User: The target is UPF0145 protein TICRE_06310, or possibly one domain of it: MILVNTDYITGKELEMLSLVKGSTIQTKNVGKDISQGLKHLIGGELKAYNEMMNDARALATKRMVEEAISLEADAVVNIRYASAAIMQGAAEVIVYGTAVKFK

The starting nanobody is: QWQLVESGGGLVQAGGSLRLSCTASGFTFSKFINGWYRQTAGNEREWVALITPGGYPDYADSVKGRFTISRDNAKNTVYLQMNSLKPEDTAVYYCTASLVDIEDQRYRDYWGQGTPVTVSS

Predicted complex (target, then binder):
């Protein structure tokens, strides 16, 4: 399935099907990560937090694509990601876009 | 050539255990969401378990506490440990690997051939 953040796909005419979305909340054991990550927050990359956010994006995207597949879409266009830290060691990621079919 | 091969299925008595394996060739699992689905005759495929690239598992309610998914990136292999098996777990089990391919602007979803599991009473 084609995934783009543009509202077009080169060489294709599109039929709009529906808005589709996916979301997830990922958590980690923050007690361990905070003690090490506090030093990283001052001046370095947060490897454990990056892994958590990578997982959240991957799972949210999969959930959005599953919605698009159920509509028999050929692609999802106009894709946008949003993320927020909800609490210590937890993040929410939302992805949405327009499921389309090729004419 | 991208390939997923399941193994470890078979016949087992209720209450028994099996370990399913799924090995990839032609790609590495480390960035994939890996999963297991199952299908009984005449029904749609049902999600069973997944494991994220970071190693976080999730399970369908029907298998929580009995099944464990794990991944060994060095062996490029995903496992499903199935304990306390019930006759209702009888199905063909499919291994999956899913990736957002940024370079090709594609969501890719790979499926194995399936391995049959039969749980007898």
């Amino acid at each position: 399935m084609i995934l783009v953040n543009t509202d077009y796909i080169t060489g294709k005419e599109l039929e709009m099907l529906s808005l589709v979305k996916g979301s997830t909340i990922q958590t980690k054991n923050v007690g361990k990560d905070i003690s090490q990550g506090l030093k990283h927050l001052i001046g370095g990359e947060l490897k454990a937090y990056n892994e958590m956010m990578n997982d959240a994006r991957a799972l949210a995207t999969k959930r959005m694509v599953e919605e698009a597949i159920s509509l028999e879409a050929d692609a999802v266009v106009n894709i946008r990601y949003a993320s927020a830290a909800i609490m210590q060691g937890a993040a929410e990621v939302i992805v949405y876009g327009t499921a389309v079919k090729f004419k | 050539q991208w390939q997923l091969v399941e193994s470890g299925g078979g016949l087992v008595q209720a209450g028994g255990s099996l370990r399913l394996s799924c090995t990839a060739s032609g790609f590495t699992f480390s960035k994939f969401i890996n999963g297991w689905y199952r299908q009984t005759a005449g029904n749609e495929r049902e999600w069973v378990a997944l494991i994220t690239p970071g190693g976080y598992p999730d399970y369908a309610d029907s298998v929580k506490g009995r099944f464990t998914i794990s991944r060994d990136n060095a062996k490029n292999t995903v496992y499903l440990q199935m304990n306390s098996l019930k006759p209702e777990d009888t199905a063909v089990y499919y291994c999956t690997a899913s990736l957002v391919d940024i370079e090709d602007q594609r969501y890719r979803d790979y499926w194995g051939q399936g391995t049959p599991v039969t749980v007898s009473s």

Where do they meet?

Reply: The binder's CDR1 and CDR2 loops face a target helix carrying Asp55, Ala58, Leu59 and Lys62. CDR3 touches that helix too, and forms backbone hydrogen bonds with the target's N-terminal strand. Numbering is sequential along each chain. Every structure and binding outcome here is predicted, not measured.

User: The first round makes G54Q/Y56G in the binder. Gly54 has a backbone hydrogen bond to target Asp55, and Tyr56 rests against target Lys28. What happens?

Reply: Predicted binding is about the same, so the start remains the working design. Gln54 keeps the bond and touches target Glu51 and Asp55, while Gly56 has no steady contact. Gain and loss may cancel.

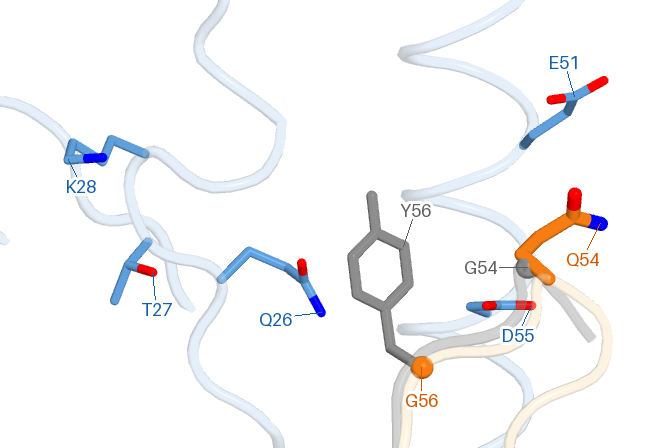
G54Q/Y56G near target Lys28, Glu51 and Asp55, with old side chains gray, new ones orange and target residues blue. Here and below, any dashes link polar atoms that lie close in one sampled model; some don't hold up in repeat predictions, and the text doesn't count them.

User: What about F29I/Q105G? Phe29 has no steady contact; Gln105 pairs its backbone with target Leu3 and touches Val4.

Reply: The pair comes out level in the prediction and is dropped. Gly105 loses the Val4 contact but keeps the backbone bond, which needs no side chain.

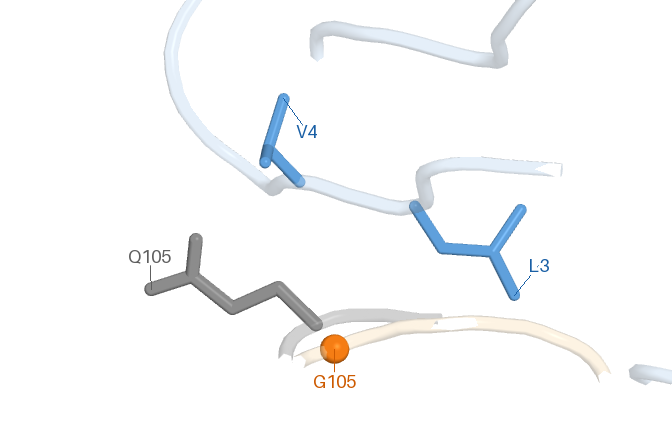
Q105G beside target Leu3 and Val4.

User: Next is R106L/Y107I. Arg106 touches target Ile2. Tyr107 pairs its backbone with target Met1, lies against Leu3, Lys62 and Val65, and hydrogen-bonds to Lys62.

Reply: This is predicted to diminish binding sharply, and no reliable pose emerges. Losing the well-connected tyrosine is a plausible cause, though the two substitutions cannot be separated.

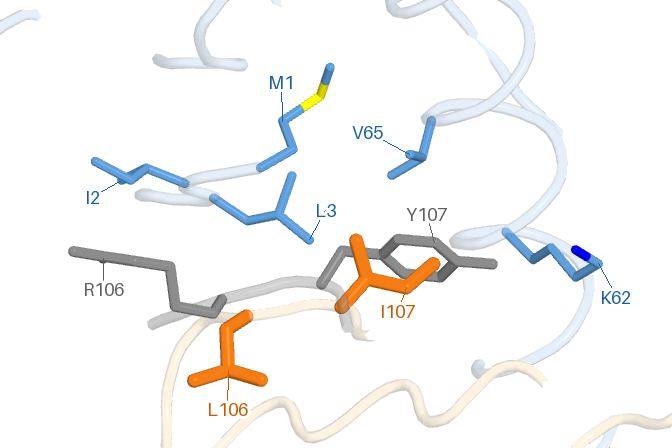
R106L/Y107I with target Met1, Ile2, Leu3, Lys62 and Val65.

User: And G54I/Y107N, replacing the glycine at target Asp55 and that same tyrosine?

Reply: It comes out far behind in the prediction, again without a trustworthy pose. Both rounds remove binder Tyr107, which strengthens the suspicion that its ring matters.

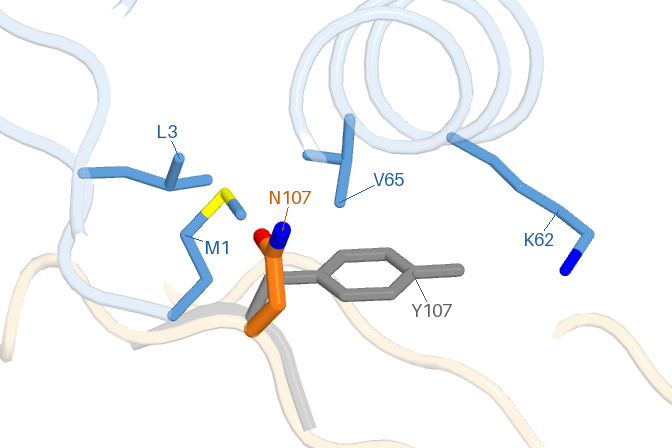
Y107N laid onto the working design's pose, near target Met1, Leu3, Lys62 and Val65.

User: N34L/I102L changes two residues with no steady target contact. How does it fare?

Reply: It is predicted to boost binding and becomes the working design. Neither leucine gains a steady contact, so the interface does not explain the result, and neither can take the credit alone.

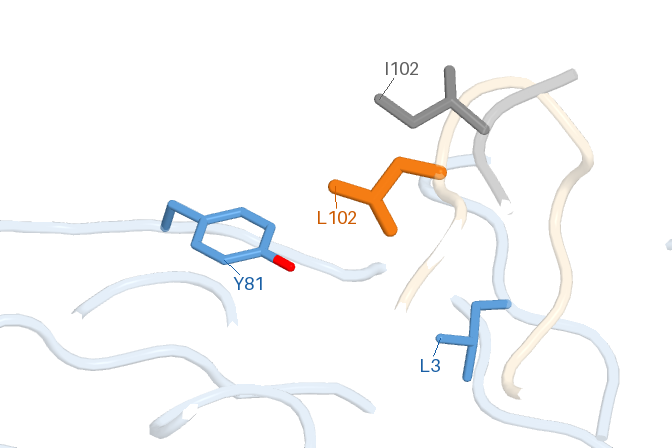
I102L near target Leu3 and Tyr81.

User: What does Q105G do alone, where the glutamine meets target Leu3 and Val4?

Reply: Predicted binding holds steady, and the working design keeps Gln105. Glycine preserves the backbone bond, although binder Tyr107 loses its contact with target Leu3. The glutamine side chain seems dispensable.

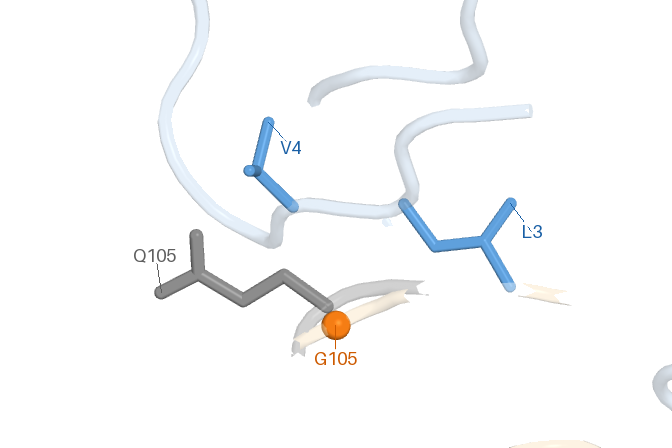
Q105G with target Leu3 and Val4.

User: And Q105P/R106L, where the old residues lie along target Ile2, Leu3 and Val4?

Reply: That is predicted to destabilize the complex. Pro105 retains a backbone bond to Leu3, Leu106 still touches Ile2, and binder Tyr56 gains contact with target Gln26. Proline may strain the loop, or the arginine's charge may matter; the contacts do not settle it.

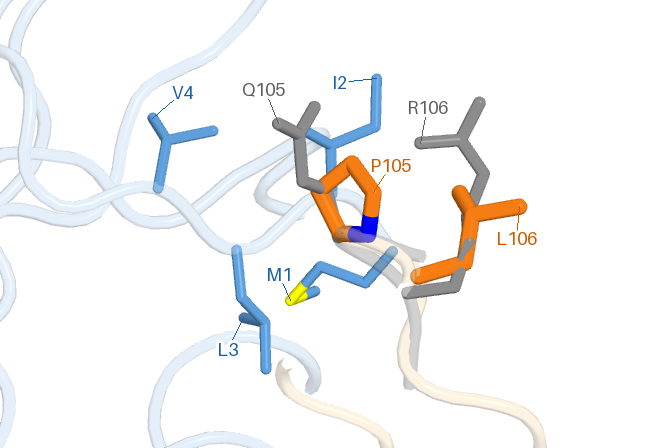
Q105P/R106L along target Met1 to Val4.

User: The next round is D104R/Q105G. Asp104 has no steady contact, and Gln105 still meets target Leu3 and Val4.

Reply: The pair comes out ahead in the prediction and is carried forward. Gly105 keeps the backbone bond, while Arg104 finds no steady partner. Since Q105G alone is neutral, D104R probably makes the difference, perhaps through longer-range electrostatics or loop shape.

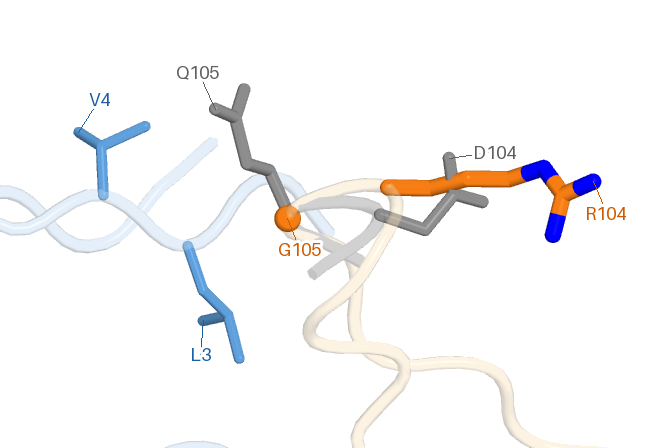
D104R/Q105G near target Leu3 and Val4.

User: What about Y107W, at the tyrosine that contacts target Met1, Leu3, Lys62 and Val65?

Reply: Tryptophan is predicted to diminish binding. It keeps the backbone bond and packing partners but loses the hydrogen bond to Lys62, and binder Ile33, Ser98 and Val100 lose some contact with the helix. The larger ring, lacking a hydroxyl, may fit less snugly.

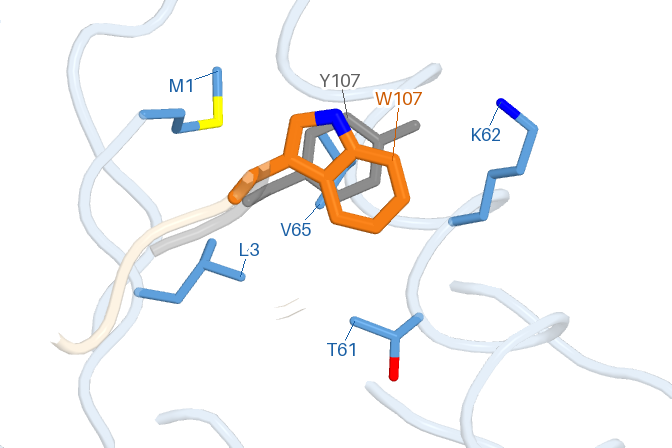
Y107W among target Met1, Leu3, Lys62 and Val65.

User: Binder Asp58 now forms a salt bridge with target Arg63. What does D58I do?

Reply: The prediction hardly moves, so Asp58 stays. Ile58 leans on target Leu59, which binder Ile33 and Leu50 stop touching, and Leu50 reaches target Lys62. The rearranged packing may offset the lost salt bridge.

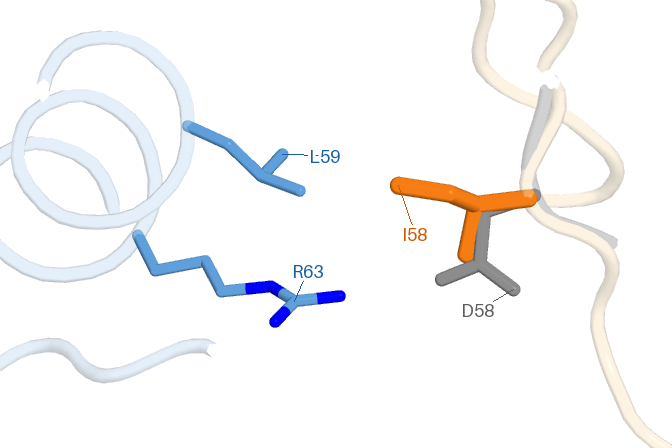
D58I beside target Leu59 and Arg63.

User: And P53H/Y56S? Pro53 grazes target Asp55, and Tyr56 now rests on target Gln26.

Reply: It ties in the prediction and is not kept. His53 hydrogen-bonds to Asp55 while Ser56 has no steady contact, possibly another even trade.

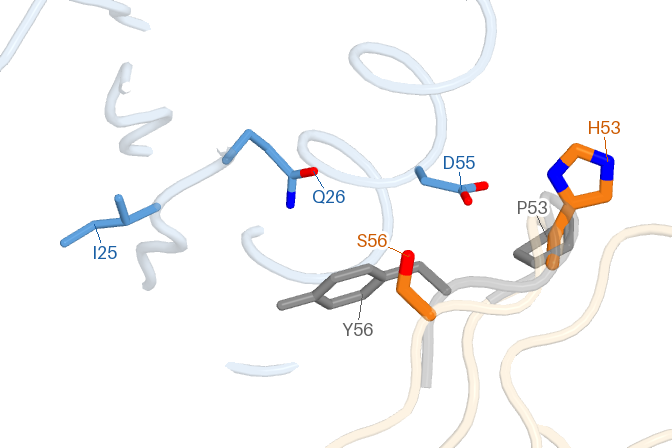
P53H/Y56S near target Ile25, Gln26 and Asp55.

User: What if Y56H alone replaces that ring on target Gln26?

Reply: Predicted binding is essentially unchanged, and Tyr56 remains. His56 only brushes Gln26, suggesting that this contact contributes little.

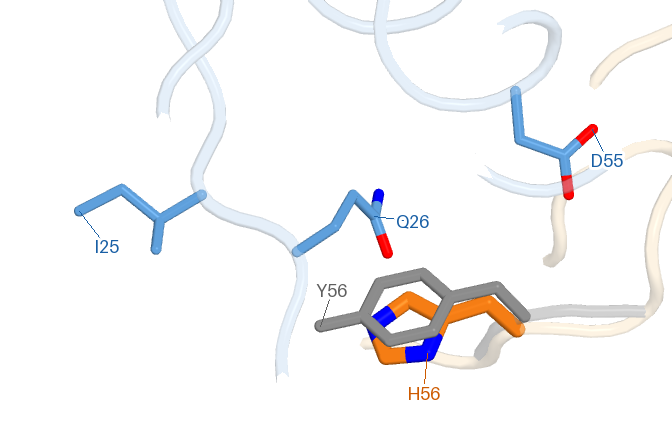
Y56H near target Ile25, Gln26 and Asp55.

User: How does Y107V fare, where the tyrosine spans the target's strand and helix?

Reply: It is predicted to destabilize the complex severely. Val107 touches only target Val65, the backbone bond to Met1 disappears, and binder Arg106 leaves target Ile2. This isolates position 107: a short, branched side chain apparently cannot bridge both surfaces.

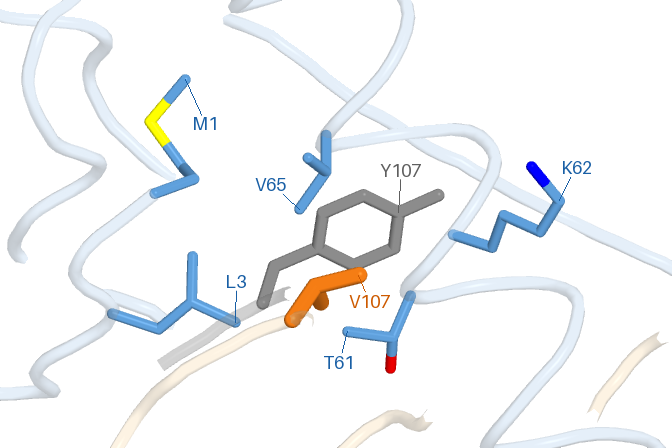
Y107V among target Met1, Leu3, Lys62 and Val65.

User: Next is G54H, at the glycine whose backbone bonds to target Asp55.

Reply: Histidine is predicted to stabilize the complex and joins the working design. It keeps the backbone bond, adds a side-chain hydrogen bond to Asp55, and lies against both Asp55 and target Glu51. Binder Pro53 and Tyr56 also settle against Asp55, with Tyr56 reaching target Met52. A hydrogen-bonding ring seems well suited to this acidic patch.

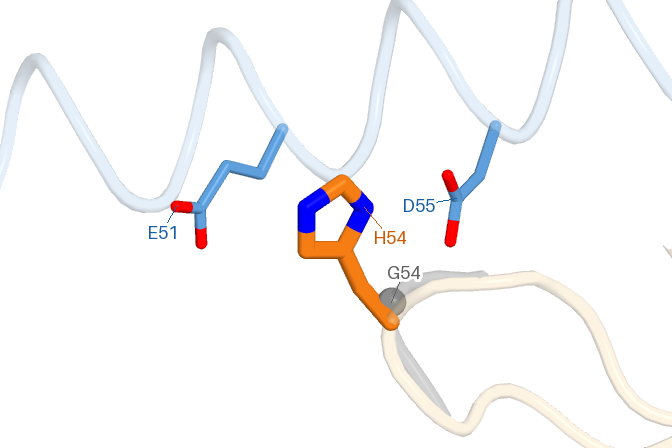
G54H beside target Glu51 and Asp55.

User: Binder Thr52 also touches and hydrogen-bonds to target Asp55. What about T52N?

Reply: It comes out behind in the prediction. Asn52 stays in contact but loses the hydrogen bond, and binder Tyr56 slips off Asp55. Asparagine can donate hydrogen bonds, so the likely problem is geometry.

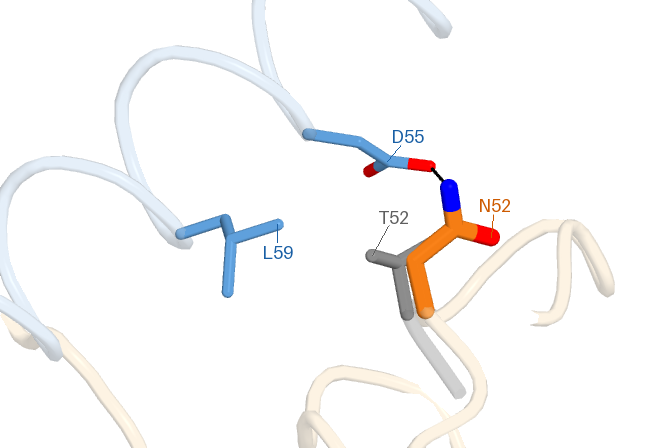
T52N beside target Asp55 and Leu59.

User: And S98K/L102V? Ser98 touches and hydrogen-bonds to target Lys62, while Leu102 skims target Leu3 and Tyr81.

Reply: Together they are predicted to diminish binding greatly, leaving no dependable pose. A lysine beside Lys62 could bring crowding and charge repulsion, but the valine may contribute too.

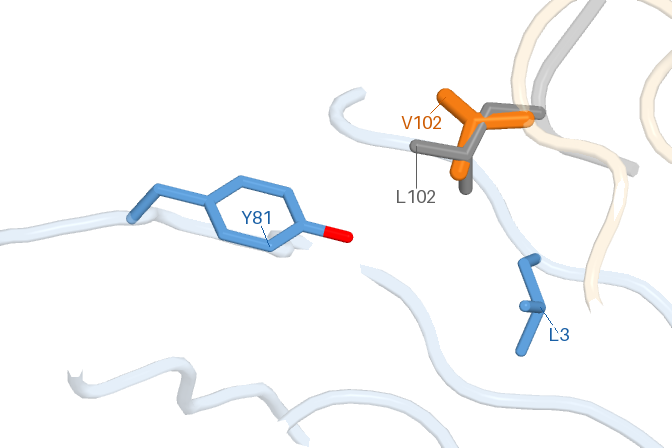
L102V laid onto the working design's pose, near target Leu3 and Tyr81.

User: What about Y56R/V100L? Tyr56 lies against target Met52 and Asp55, and Val100 against target Ala58 and Thr61.

Reply: The prediction puts this pair behind. Arg56 instead hydrogen-bonds to target Thr24, Gln26 and the Ile25 backbone, while Leu100 keeps only Thr61. Binder Pro53 and Ser98 also lose packing, so the new bonds may not repay a looser fit on the helix.

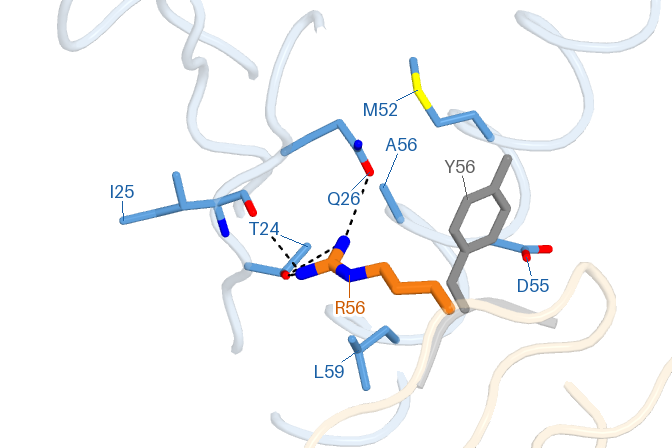
Y56R with target Thr24, Ile25, Gln26, Met52 and Asp55.

User: Then I33Y/H54R. Ile33 covers target Ala58, Leu59 and Lys62, and His54 meets target Glu51 and Asp55.

Reply: This is predicted to destabilize the complex heavily. Arg54 forms salt bridges with both acids, Tyr33 bonds to Asp55 but leaves Leu59 and Lys62, and binder Tyr37 bonds to Lys62. Binder Pro53 and Tyr56 lose their helix contacts. Lost packing probably outweighs the polar gains, though either substitution could be responsible.

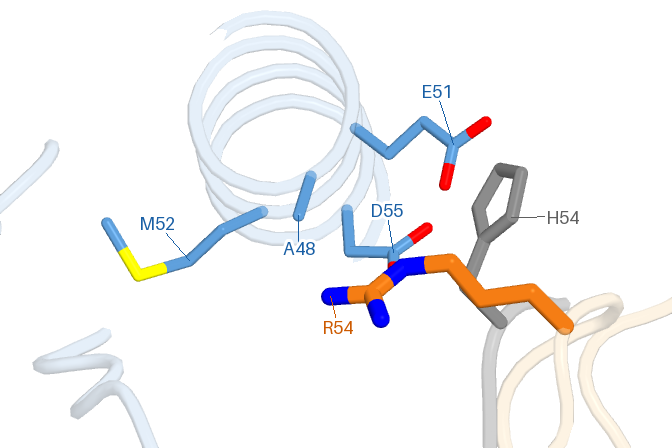
H54R with target Ala48, Glu51, Met52 and Asp55.

User: And T52K/V100L, changing the threonine bonded to target Asp55 and the valine on target Ala58 and Thr61?

Reply: It comes out far behind in the prediction, and the pose shifts. Lys52 still touches Asp55 but bonds to target Gln26 instead. Leu100 keeps both contacts, while binder Tyr56 and Ser98 lose packing. The larger side chains may not fit against the helix.

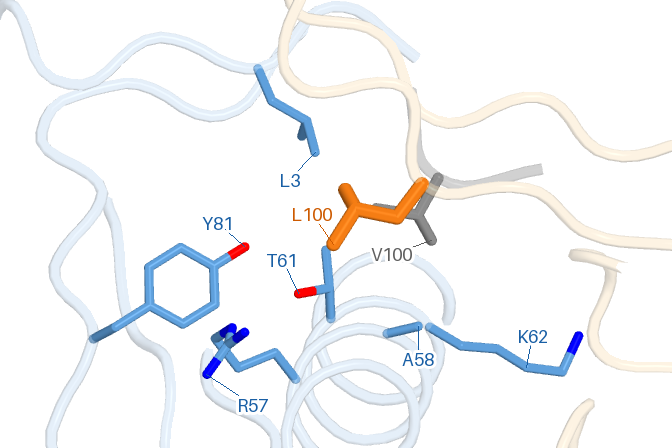
V100L near target Ala58, Thr61 and Lys62.

User: Which design ranks highest, and what does this target want?

Reply: The design carrying N34L/G54H/I102L/D104R/Q105G comes out far ahead of the start, with a confidently predicted interface: QWQLVESGGGLVQAGGSLRLSCTASGFTFSKFILGWYRQTAGNEREWVALITPHGYPDYADSVKGRFTISRDNAKNTVYLQMNSLKPEDTAVYYCTASLVDLERGRYRDYWGQGTPVTVSS

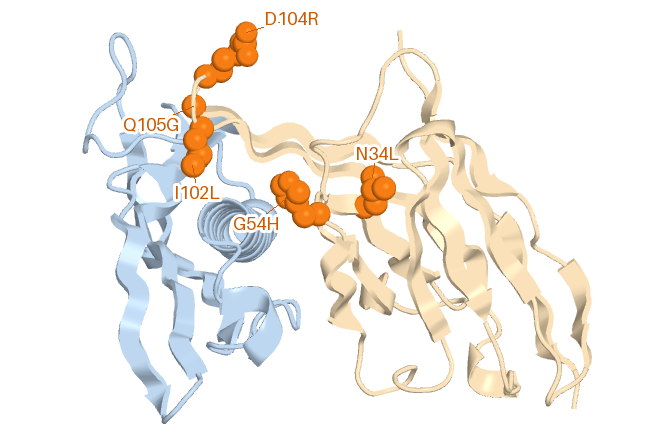
The final complex, with the target pale blue, the binder pale orange and side chains that differ from the start as orange spheres.

The predictions favor a binder that holds both helix and strand. Binder Tyr107 bridges them, outperforming tryptophan and, by a wide margin, valine. Position 105 can pair with the strand through its backbone alone.

Around target Asp55, they favor well-placed hydrogen-bond donors, binder Thr52 and His54. Along the helix, the best design keeps aliphatic Ile33, Leu50 and Val100, with small, polar Ser98 at target Lys62 and framework Tyr37 bonded to target Glu66. Binder position 58 tolerates isoleucine, and position 56 tolerates smaller residues, at least before His54 arrives. The Leu34/Leu102 pair and Arg104 are favored without steady contacts.

The predictions argue against replacing binder Tyr107 or Thr52. Less certainly, because the evidence comes from paired substitutions, they disfavor proline at 105, lysine at 98, extra bulk at 33 or 100, and new polar bonds gained at the cost of helix packing.